The target is the transcriptional regulator TrmB from Candidatus Roizmanbacteria.

Target sequence: MKKILKKIGLTDNEAKLYIVALRNGPVTITTLAKNAGIKRTTTYSCVSNLKEKGLLSEGKIQKEKIYKAVDPDVLIDIVKTNQEKWHECQKELETIVPQLKAVINNKANISKIEIYEGLKIYGI

Starting antibody Fv, numbered sequentially along each chain: VH: QVQLLESGAELARPGASVKLSCKASGYTSTGRLIQWVRQRPGQGLEWIGAIYLRSGATRYSQKFKGKATLTADTSSSTASMQLSSLASEDSAVYYCARIYNNSAYWGQGTSVTVSS VL: DIQMTQSPSSLSASLGGKVTITCKANQDIYNFLAWYQHKPGKGPRLLIYYADDLKSGISSRFSGSGSGRDYSFSISNLEPEDAATYYCLQELDFPLTFGGGTKLEIK

Predicted complex (target, then binder):
Amino acid sequence: MKKILKKIGLTDNEAKLYIVALRNGPVTITTLAKNAGIKRTTTYSCVSNLKEKGLLSEGKIQKEKIYKAVDPDVLIDIVKTNQEKWHECQKELETIVPQLKAVINNKANISKIEIYEGLKIYGI
Amino acid sequence: QVQLLESGAELARPGASVKLSCKASGYTSTGRLIQWVRQRPGQGLEWIGAIYLRSGATRYSQKFKGKATLTADTSSSTASMQLSSLASEDSAVYYCARIYNNSAYWGQGTSVTVSS
Amino acid sequence: DIQMTQSPSSLSASLGGKVTITCKANQDIYNFLAWYQHKPGKGPRLLIYYADDLKSGISSRFSGSGSGRDYSFSISNLEPEDAATYYCLQELDFPLTFGGGTKLEIK
């Protein structure tokens, strides 16, 4: 279970926390951290990342924030979204690869390639 | 900004089927879940079901299993609902929506009228 | 399934006044609750999400409160455009469920 979650881009801790949230329903950071065996400070950053990825929803009980795992069917939707983004990246690279090959023949220029920013956008 | 564009009004006979569409447009990072809701004349809002646009995974209210069929076309970012075996009680306004948090957004509604 | 009991079903109030509408769930819903305004010919309009968070661009005359099973929604300083039907919606689990609605008339 955790192995496939890591393949789609979750860290080990994020995968553990998502599974804990699925099992327990809406829970606090304290409960997440305890049941996952993860330090509270690390749990805060993992929860933030899981929210950004659309895998946790934030609710409240009285004054305290709680988190609910998003329905696991979303995981397939995330994978398909990433497939579309990588396909678009491939199309863009096909137009740029000839330009990059020309840079190889120019000894001064390899440090100015901006492809890193495009891949970083799609990788997240 | 994301918008939901619903198909136009439908007039149908009892026993027929209609297919309503809902196109997600505008810039967004995801178009994950499209929800369907109806309102019959003089009645409140009823949740019908939901579909994930890219995976096609569905959830239905028990009342609408067998009545509504949700599909999605990823290439056009369009969700569709087919209503089958139409009866007079299926006359309603049907909405598509994105629900949850500050980003919720609703279509303007599609009227379906079933008359003999 | 989570059931939402909304009251009152209708009410009438004067301009400048204040109204309160309630929804009660048959189980804890952990503030996964939204309040909507619905006018004929238009799609429902989100006012409050997570029970007490005001949607961006919505007047602070609208407010929500509550926890557990019991939730309230209020409109202060009533204006003519507040005439509408209001619904709560629980967003904890499928199937999502609406309250029965409250029709607000402005005298």
């Amino acid at each position: 279970m955790k192995k496939i979650l890591k393949k789609i881009g979750l860290t080990d801790n994020e995968a553990k926390l998502y599974i804990v949230a699925l099992r327990n329903g809406p829970v606090t950071i304290t409960t997440l951290a305890k049941n996952a065996g993860i330090k509270r400070t690390t749990t805060y950053s993992c929860v933030s990342n899981l929210k950004e990825k659309g895998l946790l929803s934030e609710g409240k009980i009285q004054k305290e924030k709680i988190y609910k795992a998003v329905d696991p069917d979303v995981l397939i939707d995330i994978v398909k979204t990433n497939q579309e983004k990588w396909h678009e990246c491939q199309k863009e690279l096909e137009t740029i690869v000839p330009q990059l090959k020309a840079v190889i023949n120019n000894k001064a220029n390899i440090s100015k390639i901006e492809i890193y920013e495009g891949l970083k956008i799609y990788g997240i | 900004q994301v918008q939901l564009l619903e198909s136009g009004a439908e007039l149908a006979r009892p026993g027929a089927s209609v297919k309503l569409s809902c196109k997600a447009s505008g810039y967004t990072s995801t178009g994950r879940l499209i929800q369907w809701v109806r309102q019959r004349p003089g009645q409140g809002l009823e949740w019908i079901g939901a579909i994930y646009l890219r995976s096609g995974a569905t959830r239905y209210s028990q009342k609408f299993k067998g009545k509504a069929t949700l599909t999605a076309d990823t290439s056009s970012s369009t969700a569709s609902m087919q209503l089958s075996s139409l009866a007079s009680e299926d006359s309603a306004v049907y909405y598509c929506a994105r629900i949850y948090n500050n980003s919720a957004y609703w279509g303007q509604g599609t009227s379906v009228t079933v008359s003999s | 399934d989570i059931q939402m009991t909304q009251s009152p079903s209708s009410l009438s109030a004067s301009l400048g006044g204040k109204v309160t509408i309630t929804c009660k769930a048959n189980q804890d819903i952990y503030n996964f609750l939204a309040w909507y305004q619905h006018k004929p010919g238009k799609g429902p309009r989100l006012l409050i999400y997570y029970a007490d968070d005001l949607k961006s661009g919505i007047s602070s005359r609208f407010s929500g409160s509550g926890s557990g099973r019991d939730y309230s929604f209020s409109i202060s300083n009533l204006e003519p455009e507040d005439a509408a039907t209001y619904y709560c919606l629980q967003e904890l689990d499928f199937p999502l469920t609406f309250g029965g609605g409250t029709k607000l008339e402005i005298k």

All structures and binding effects here are computed rather than measured, and they may be mistaken.

## Round 1

Heavy L53Y with light Y30I and D53E lowers predicted affinity sharply, and the starting design remains the template. Light Y30 normally rests against target P26, I61 and I66, light D53 forms a salt bridge with target K60, and heavy L53 only grazes target D77. Isoleucine gives up a broad ring, while glutamate keeps the charge on a longer arm. The variant cannot be placed reliably, so its contacts are unknown.

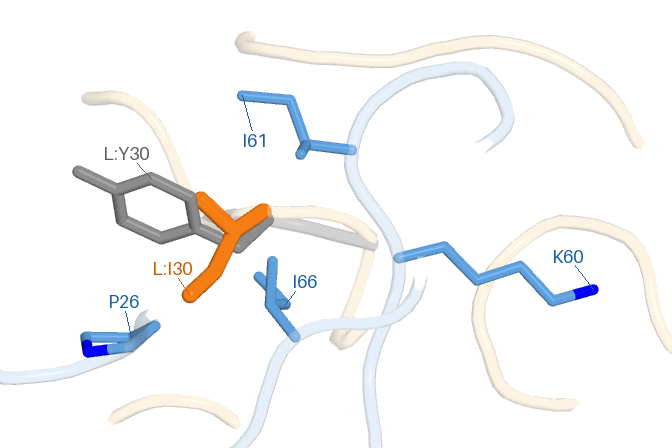
Light Y30I is overlaid on the template's pose near target P26, K60, I61 and I66, with the old side chain gray, the new one orange and target residues blue. Here and below, any dashes link polar atoms that lie close in one sampled model; the text follows the consensus of the predictions, so the two can differ.

## Round 2

Heavy L53Y, R54S and S55Q make a poorer predicted binder and are dropped. In the template, heavy R54 lies along a target helix at D77, K80 and T81 and pairs with E84, while heavy S55 sits against target I76. Serine has neither arginine's reach nor its charge, which may contribute, but no dependable pose emerges to check this.

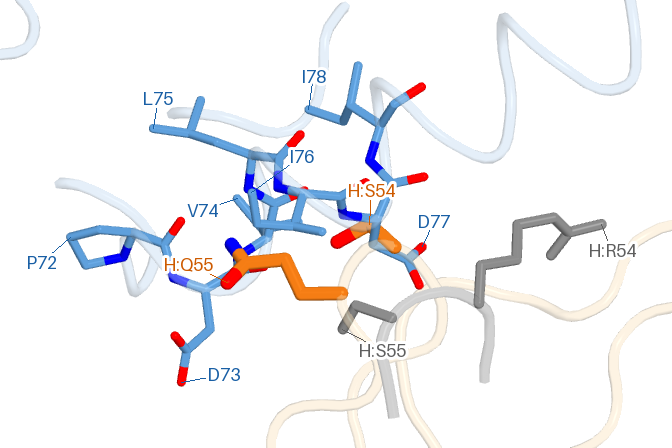
Heavy S55Q and R54S are overlaid on the template's pose near target D73, I76 and D77.

## Round 3

Light N31D and D53S are expected to hurt considerably, so the template stands. Both original residues meet target K60, light N31 by close contact and light D53 through a salt bridge. The substitutions effectively move a negative charge from CDR-L2 to CDR-L1. The variant's placement is uncertain, but the result suggests that a charge nearby is no substitute for that salt bridge.

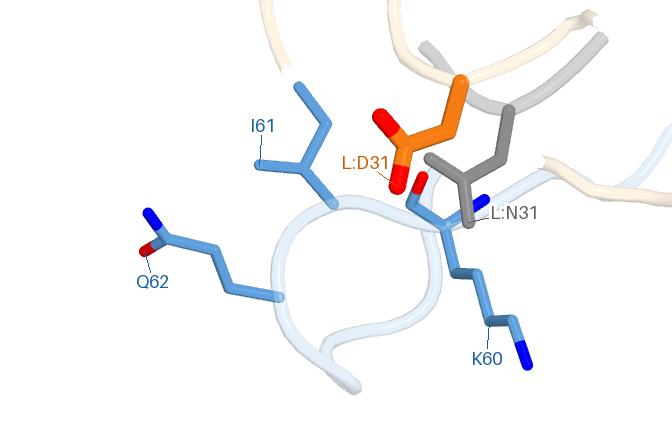
Light N31D is shown with target K60, I61 and Q62.

## Round 4

With heavy R54N and S55T and light F94R, the modelled interface deteriorates badly, and the set is discarded. Asparagine cannot preserve the salt bridge from heavy R54 to target E84, and threonine adds a branch where heavy S55 meets target I76. Arginine might seem a good partner for target D71, which light F94 touches, but no credible pose shows such a pair.

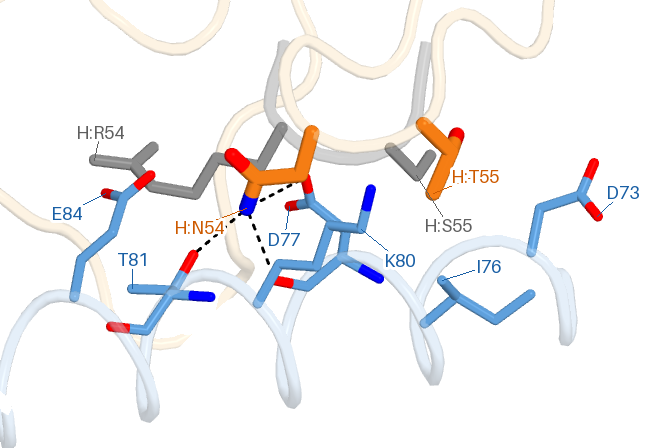
Heavy R54N and S55T are shown with target I76, D77, K80, T81 and E84.

## Round 5

Light F32W, L33F and L92F raise predicted affinity, and this variant becomes the template. Light W32 covers target strand residues S57, E58, G59 and K68, as phenylalanine did, and trades a contact with target P26 for one with I66. It also hydrogen bonds to target S57, which a phenyl ring cannot do. Light F92 keeps its backbone hydrogen bond to target K68 and now reaches P26, while light 33 has no lasting contact either way. Fuller aromatic coverage probably helps, though the individual contributions are not separated.

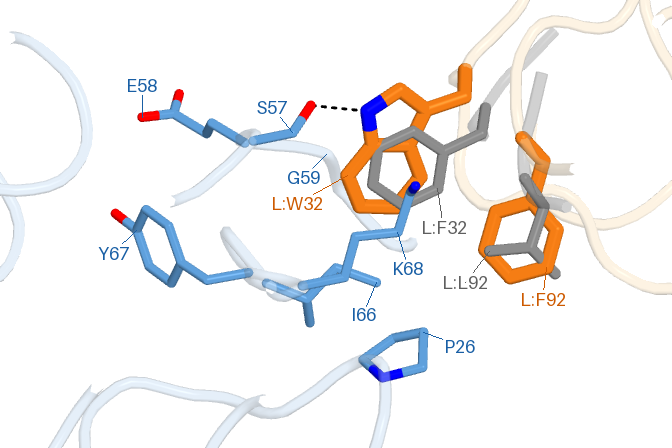
Light F32W and L92F are shown with target P26, S57, E58, G59, I66 and K68.

## Round 6

The modelled interaction gets stronger with heavy A57V, T58P and Y100G, which are all carried forward. Heavy 57 exchanges its contact with target D73 for a glancing one with D77, and the other two positions have no stable contact before or after.

The larger changes are indirect. Heavy N101 gains a hydrogen bond to the target E58 backbone, and light N31 and Y50 reach target I61 and G59. Heavy R32 loses its salt bridge with target D77, and light Y30 loses its hold on target K60 and I66. Proline restricts a backbone and glycine frees it, so reshaped loops may be responsible.

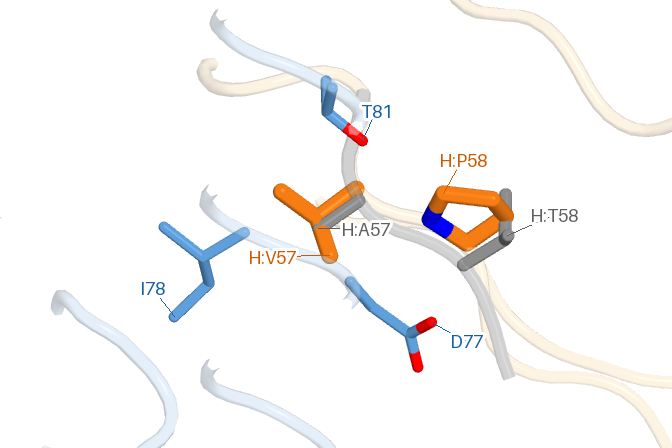
Heavy A57V and T58P are shown near target D77, I78 and T81, with the old binder overlaid on the new pose.

## Round 7

Light W32F, Y50F and F92Y weaken the modelled interaction and are not kept. Returning light 32 to phenylalanine removes the hydrogen bond to target S57 and the contacts with I66 and Y67. Light F50 lacks the hydroxyl that let tyrosine bond to target E58, and the heavy N101 bond to that residue also disappears. Light Y92 reproduces the old contacts, so the lost hydrogen bonds and smaller ring at light 32 are the likelier causes.

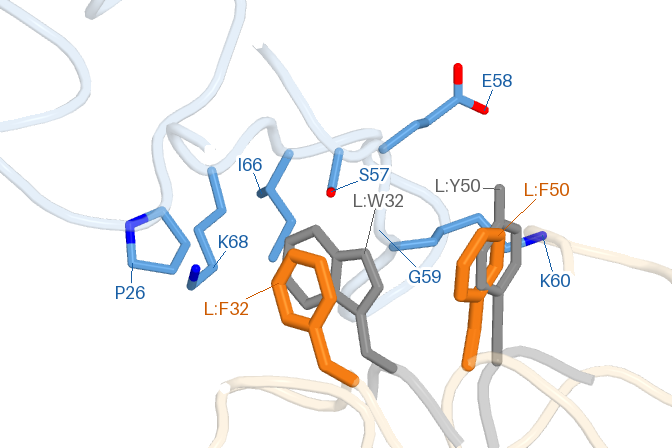
Light W32F and Y50F are shown with target S57, E58, G59, K60 and I66.

## Round 8

Heavy R32Y and R54H with light D93N are expected to help, and the template takes all three. By now neither arginine has a persistent target contact. Heavy H54 forms a hydrogen bond to the target E52 backbone, and heavy T30 settles against the same residue, while heavy Y32 stays uninvolved. Light N93 replaces a salt bridge to target K68 with a neutral hydrogen bond. The new hold on target E52 may explain the gain, and heavy R54 appears dispensable in this template.

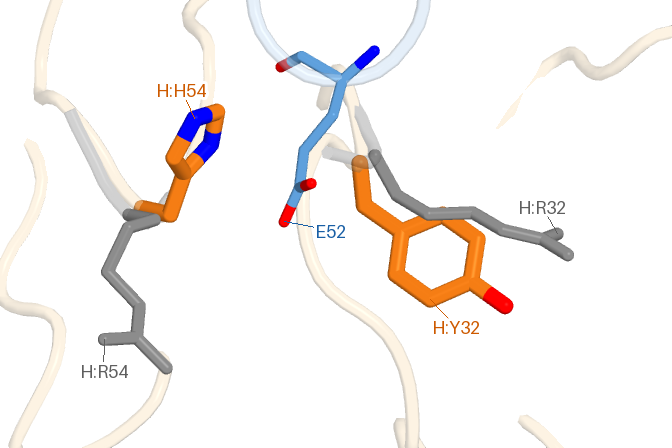
Heavy R54H and R32Y are shown with target E52.

## Round 9

Predicted affinity falls steeply with heavy G56I and light Y30E and Y50L, leaving the template unchanged. Two aromatic contacts are at stake: light Y30 against target P26, and light Y50 over target G59 and K60. Isoleucine also adds bulk where heavy G56 skims target T81. Any of these could matter, and the variant's pose is too uncertain to distinguish them.

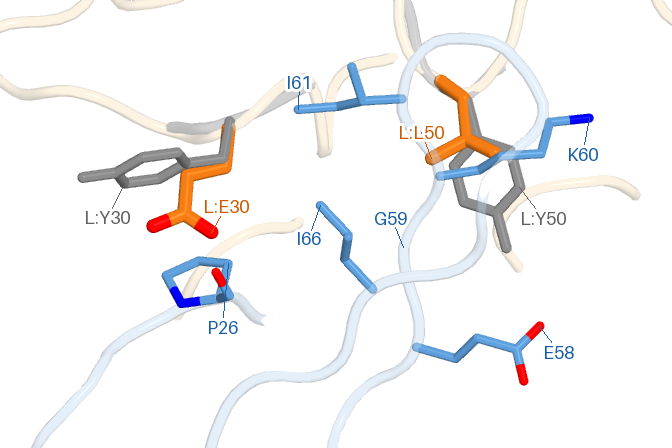
Light Y50L and Y30E are overlaid on the template's pose near target P26, G59 and K60.

## Round 10

Heavy T30P and light F94Q give a better predicted binder, which becomes the template. Heavy P30 only brushes target E52, losing the hydrogen bond that threonine made, and light 94 has no regular contact as either residue. The contacts do not explain the gain. Proline might stiffen CDR-H1, and glutamine might suit a position away from the target.

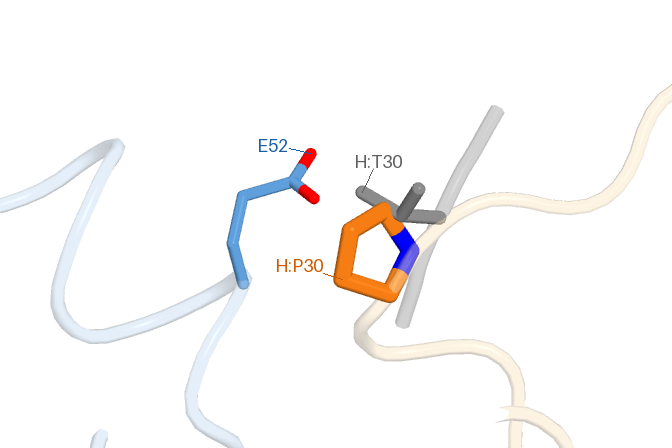
Heavy T30P is shown with target E52.

## Round 11

The modelled interface deteriorates with heavy P58L and light Y50R and F92Y, and they are set aside. Light R50 gains a salt bridge with target E58 but leaves G59 and K60. Heavy L58 loses proline's faint contact with target D77 and T81, while light 92 keeps its partners. The binder also shifts: heavy P30 and G31 reach the target helix around D77, but heavy Y52, S55 and V57 release target G54, K85 and D77, respectively. The new contacts apparently do not repay these losses.

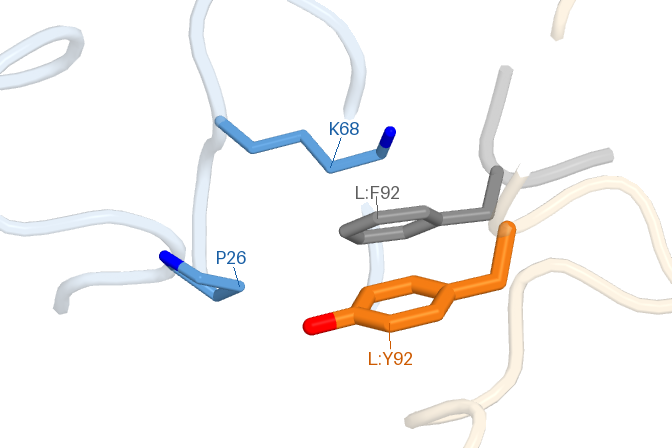
Light F92Y is shown with target P26 and K68.

## Round 12

Heavy G31N with light Y50N and F92W yields a much poorer predicted binder, so the template is retained. Heavy N31 still bonds to the target E52 backbone, though the backbone-to-backbone link made by glycine is gone. Light N50 scarcely reaches target G59 and K60, and light W32 loses a hydrogen bond to the target E58 backbone. Light W92 keeps the same partners as phenylalanine. A looser grip on the target strand is a plausible cause.

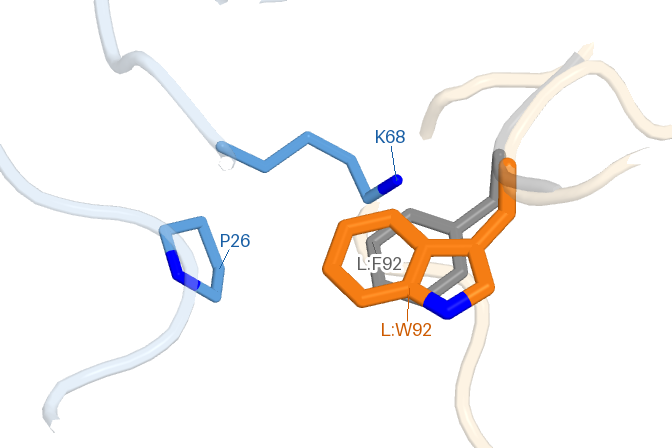
Light F92W is shown with target P26 and K68.

## Round 13

Heavy P58Y and light Y30F and D53R are expected to hurt severely and are rejected. No trustworthy pose is available, but light R53 would put a positive charge where aspartate paired with target K60, making repulsion a reasonable suspect. Light F30 keeps a ring that could meet target P26, while heavy Y58 replaces a compact, rigid residue near target D77 and T81.

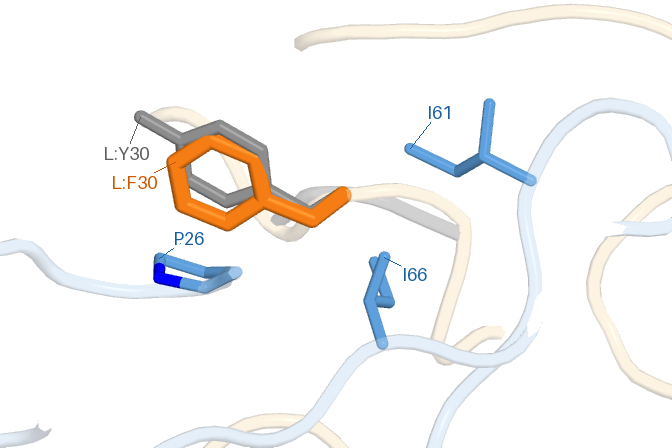
Light Y30F is overlaid on the template's pose near target P26, I61 and I66.

## Round 14

The modelled interaction gets far weaker with heavy G31D, S55G and V57A, and none is adopted. Heavy V57 in this template fits against target D77, I78 and T81, whereas alanine only grazes D77. Heavy G55 loses the backbone hydrogen bond to target K85. Heavy D31 loses the one to target E52, perhaps because two acids repel. Heavy Y52 and R59 also slip off target G54 and V74, suggesting a general loosening of the heavy chain.

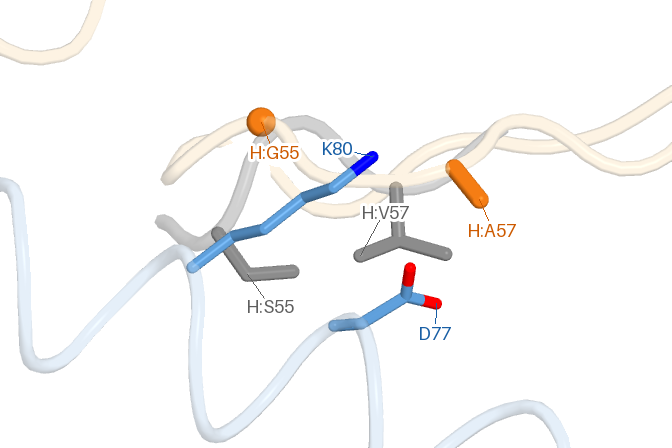
Heavy V57A and S55G are shown near target D77 and K80, with the old binder overlaid on the new pose.

## Round 15

Heavy G56R and N101K with light D53L bring a large fall in predicted affinity, and the template stays. None of the new side chains holds the target. Leucine cannot keep the salt bridge to target K60, and heavy K101 leaves target E58 despite their opposite charges. Heavy R56 loses glycine's slight contact with target T81 and K85. The binder moves, pairing heavy R59 with target D73 and returning light Y30 to target K60 and I61, but heavy Y52, S55 and V57 lose contacts.

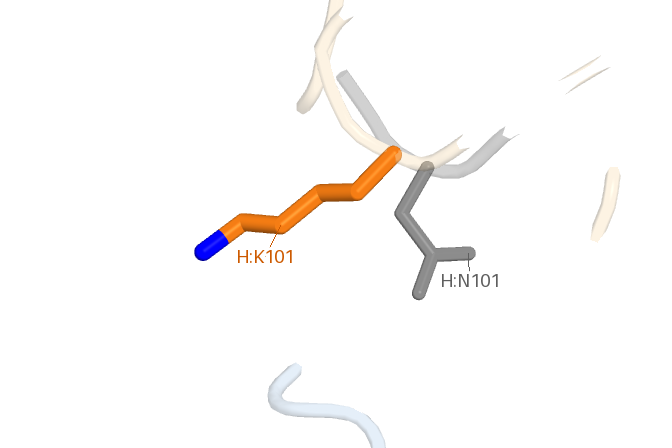
Heavy N101K is shown with the old binder overlaid on the new pose and no target residue close enough to draw.

## Round 16

Heavy S29T with light Y30D and F92Y makes the modelled interaction much weaker, and the set is not kept. Light D30 leaves target P26 for I61. Light Y92 retains its backbone hydrogen bond to target K68 but no longer nestles against it, and light W32 loses target Y67. Heavy T29 gives up a marginal contact with target E52. A small acid probably covers this nonpolar patch less well than tyrosine does.

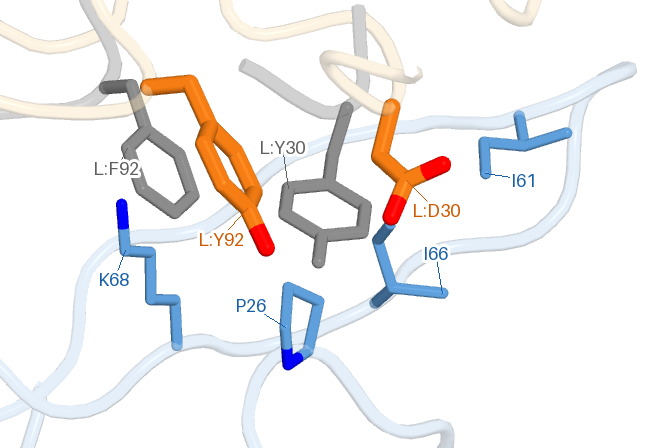
Light Y30D and F92Y are shown with target P26, I61, I66 and K68.

## Final design

The best design is the template from round 10, a much better predicted binder than the start, with a confidently modelled interface. It carries heavy T30P, R32Y, R54H, A57V, T58P and Y100G, and light F32W, L33F, L92F, D93N and F94Q.

Final sequence: VH: QVQLLESGAELARPGASVKLSCKASGYTSPGYLIQWVRQRPGQGLEWIGAIYLHSGVPRYSQKFKGKATLTADTSSSTASMQLSSLASEDSAVYYCARIGNNSAYWGQGTSVTVSS VL: DIQMTQSPSSLSASLGGKVTITCKANQDIYNWFAWYQHKPGKGPRLLIYYADDLKSGISSRFSGSGSGRDYSFSISNLEPEDAATYYCLQEFNQPLTFGGGTKLEIK

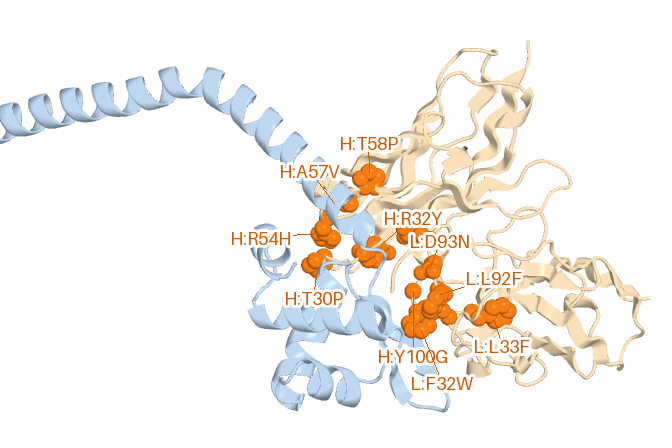
The final complex is shown with the target pale blue, the binder pale orange and side chains that differ from the start as orange spheres.

## What the predictions favor

Every round changes several residues, so preferences at single positions are inferences. On the light chain, the predictions favor aromatic coverage of the target's strands and P26. Light W32 is central, spanning target S57 to G59 and I66 to K68 while hydrogen bonding to S57 and the E58 backbone. Light Y30 and F92 meet target P26, and light Y50 covers target G59 and K60. Around these rings, light D53 supplies a negative charge for target K60, and light N93 a polar partner for target K68.

On the heavy chain, they favor small residues at G31 and S55, whose backbones bond to target E52 and K85. A compact hydrophobic side chain suits heavy V57, against target D77, I78 and T81. Heavy R59 provides a positive charge for target D77, heavy Y52 rests on target G54, and neutral heavy N101 touches target E58.

The predictions argue against shrinking light W32 or heavy V57, replacing light Y30, Y50 or D53, and enlarging heavy G31 or G56. An added charge is no guarantee of improvement, even beside an oppositely charged target residue, particularly when the binder shifts and gives up existing contacts.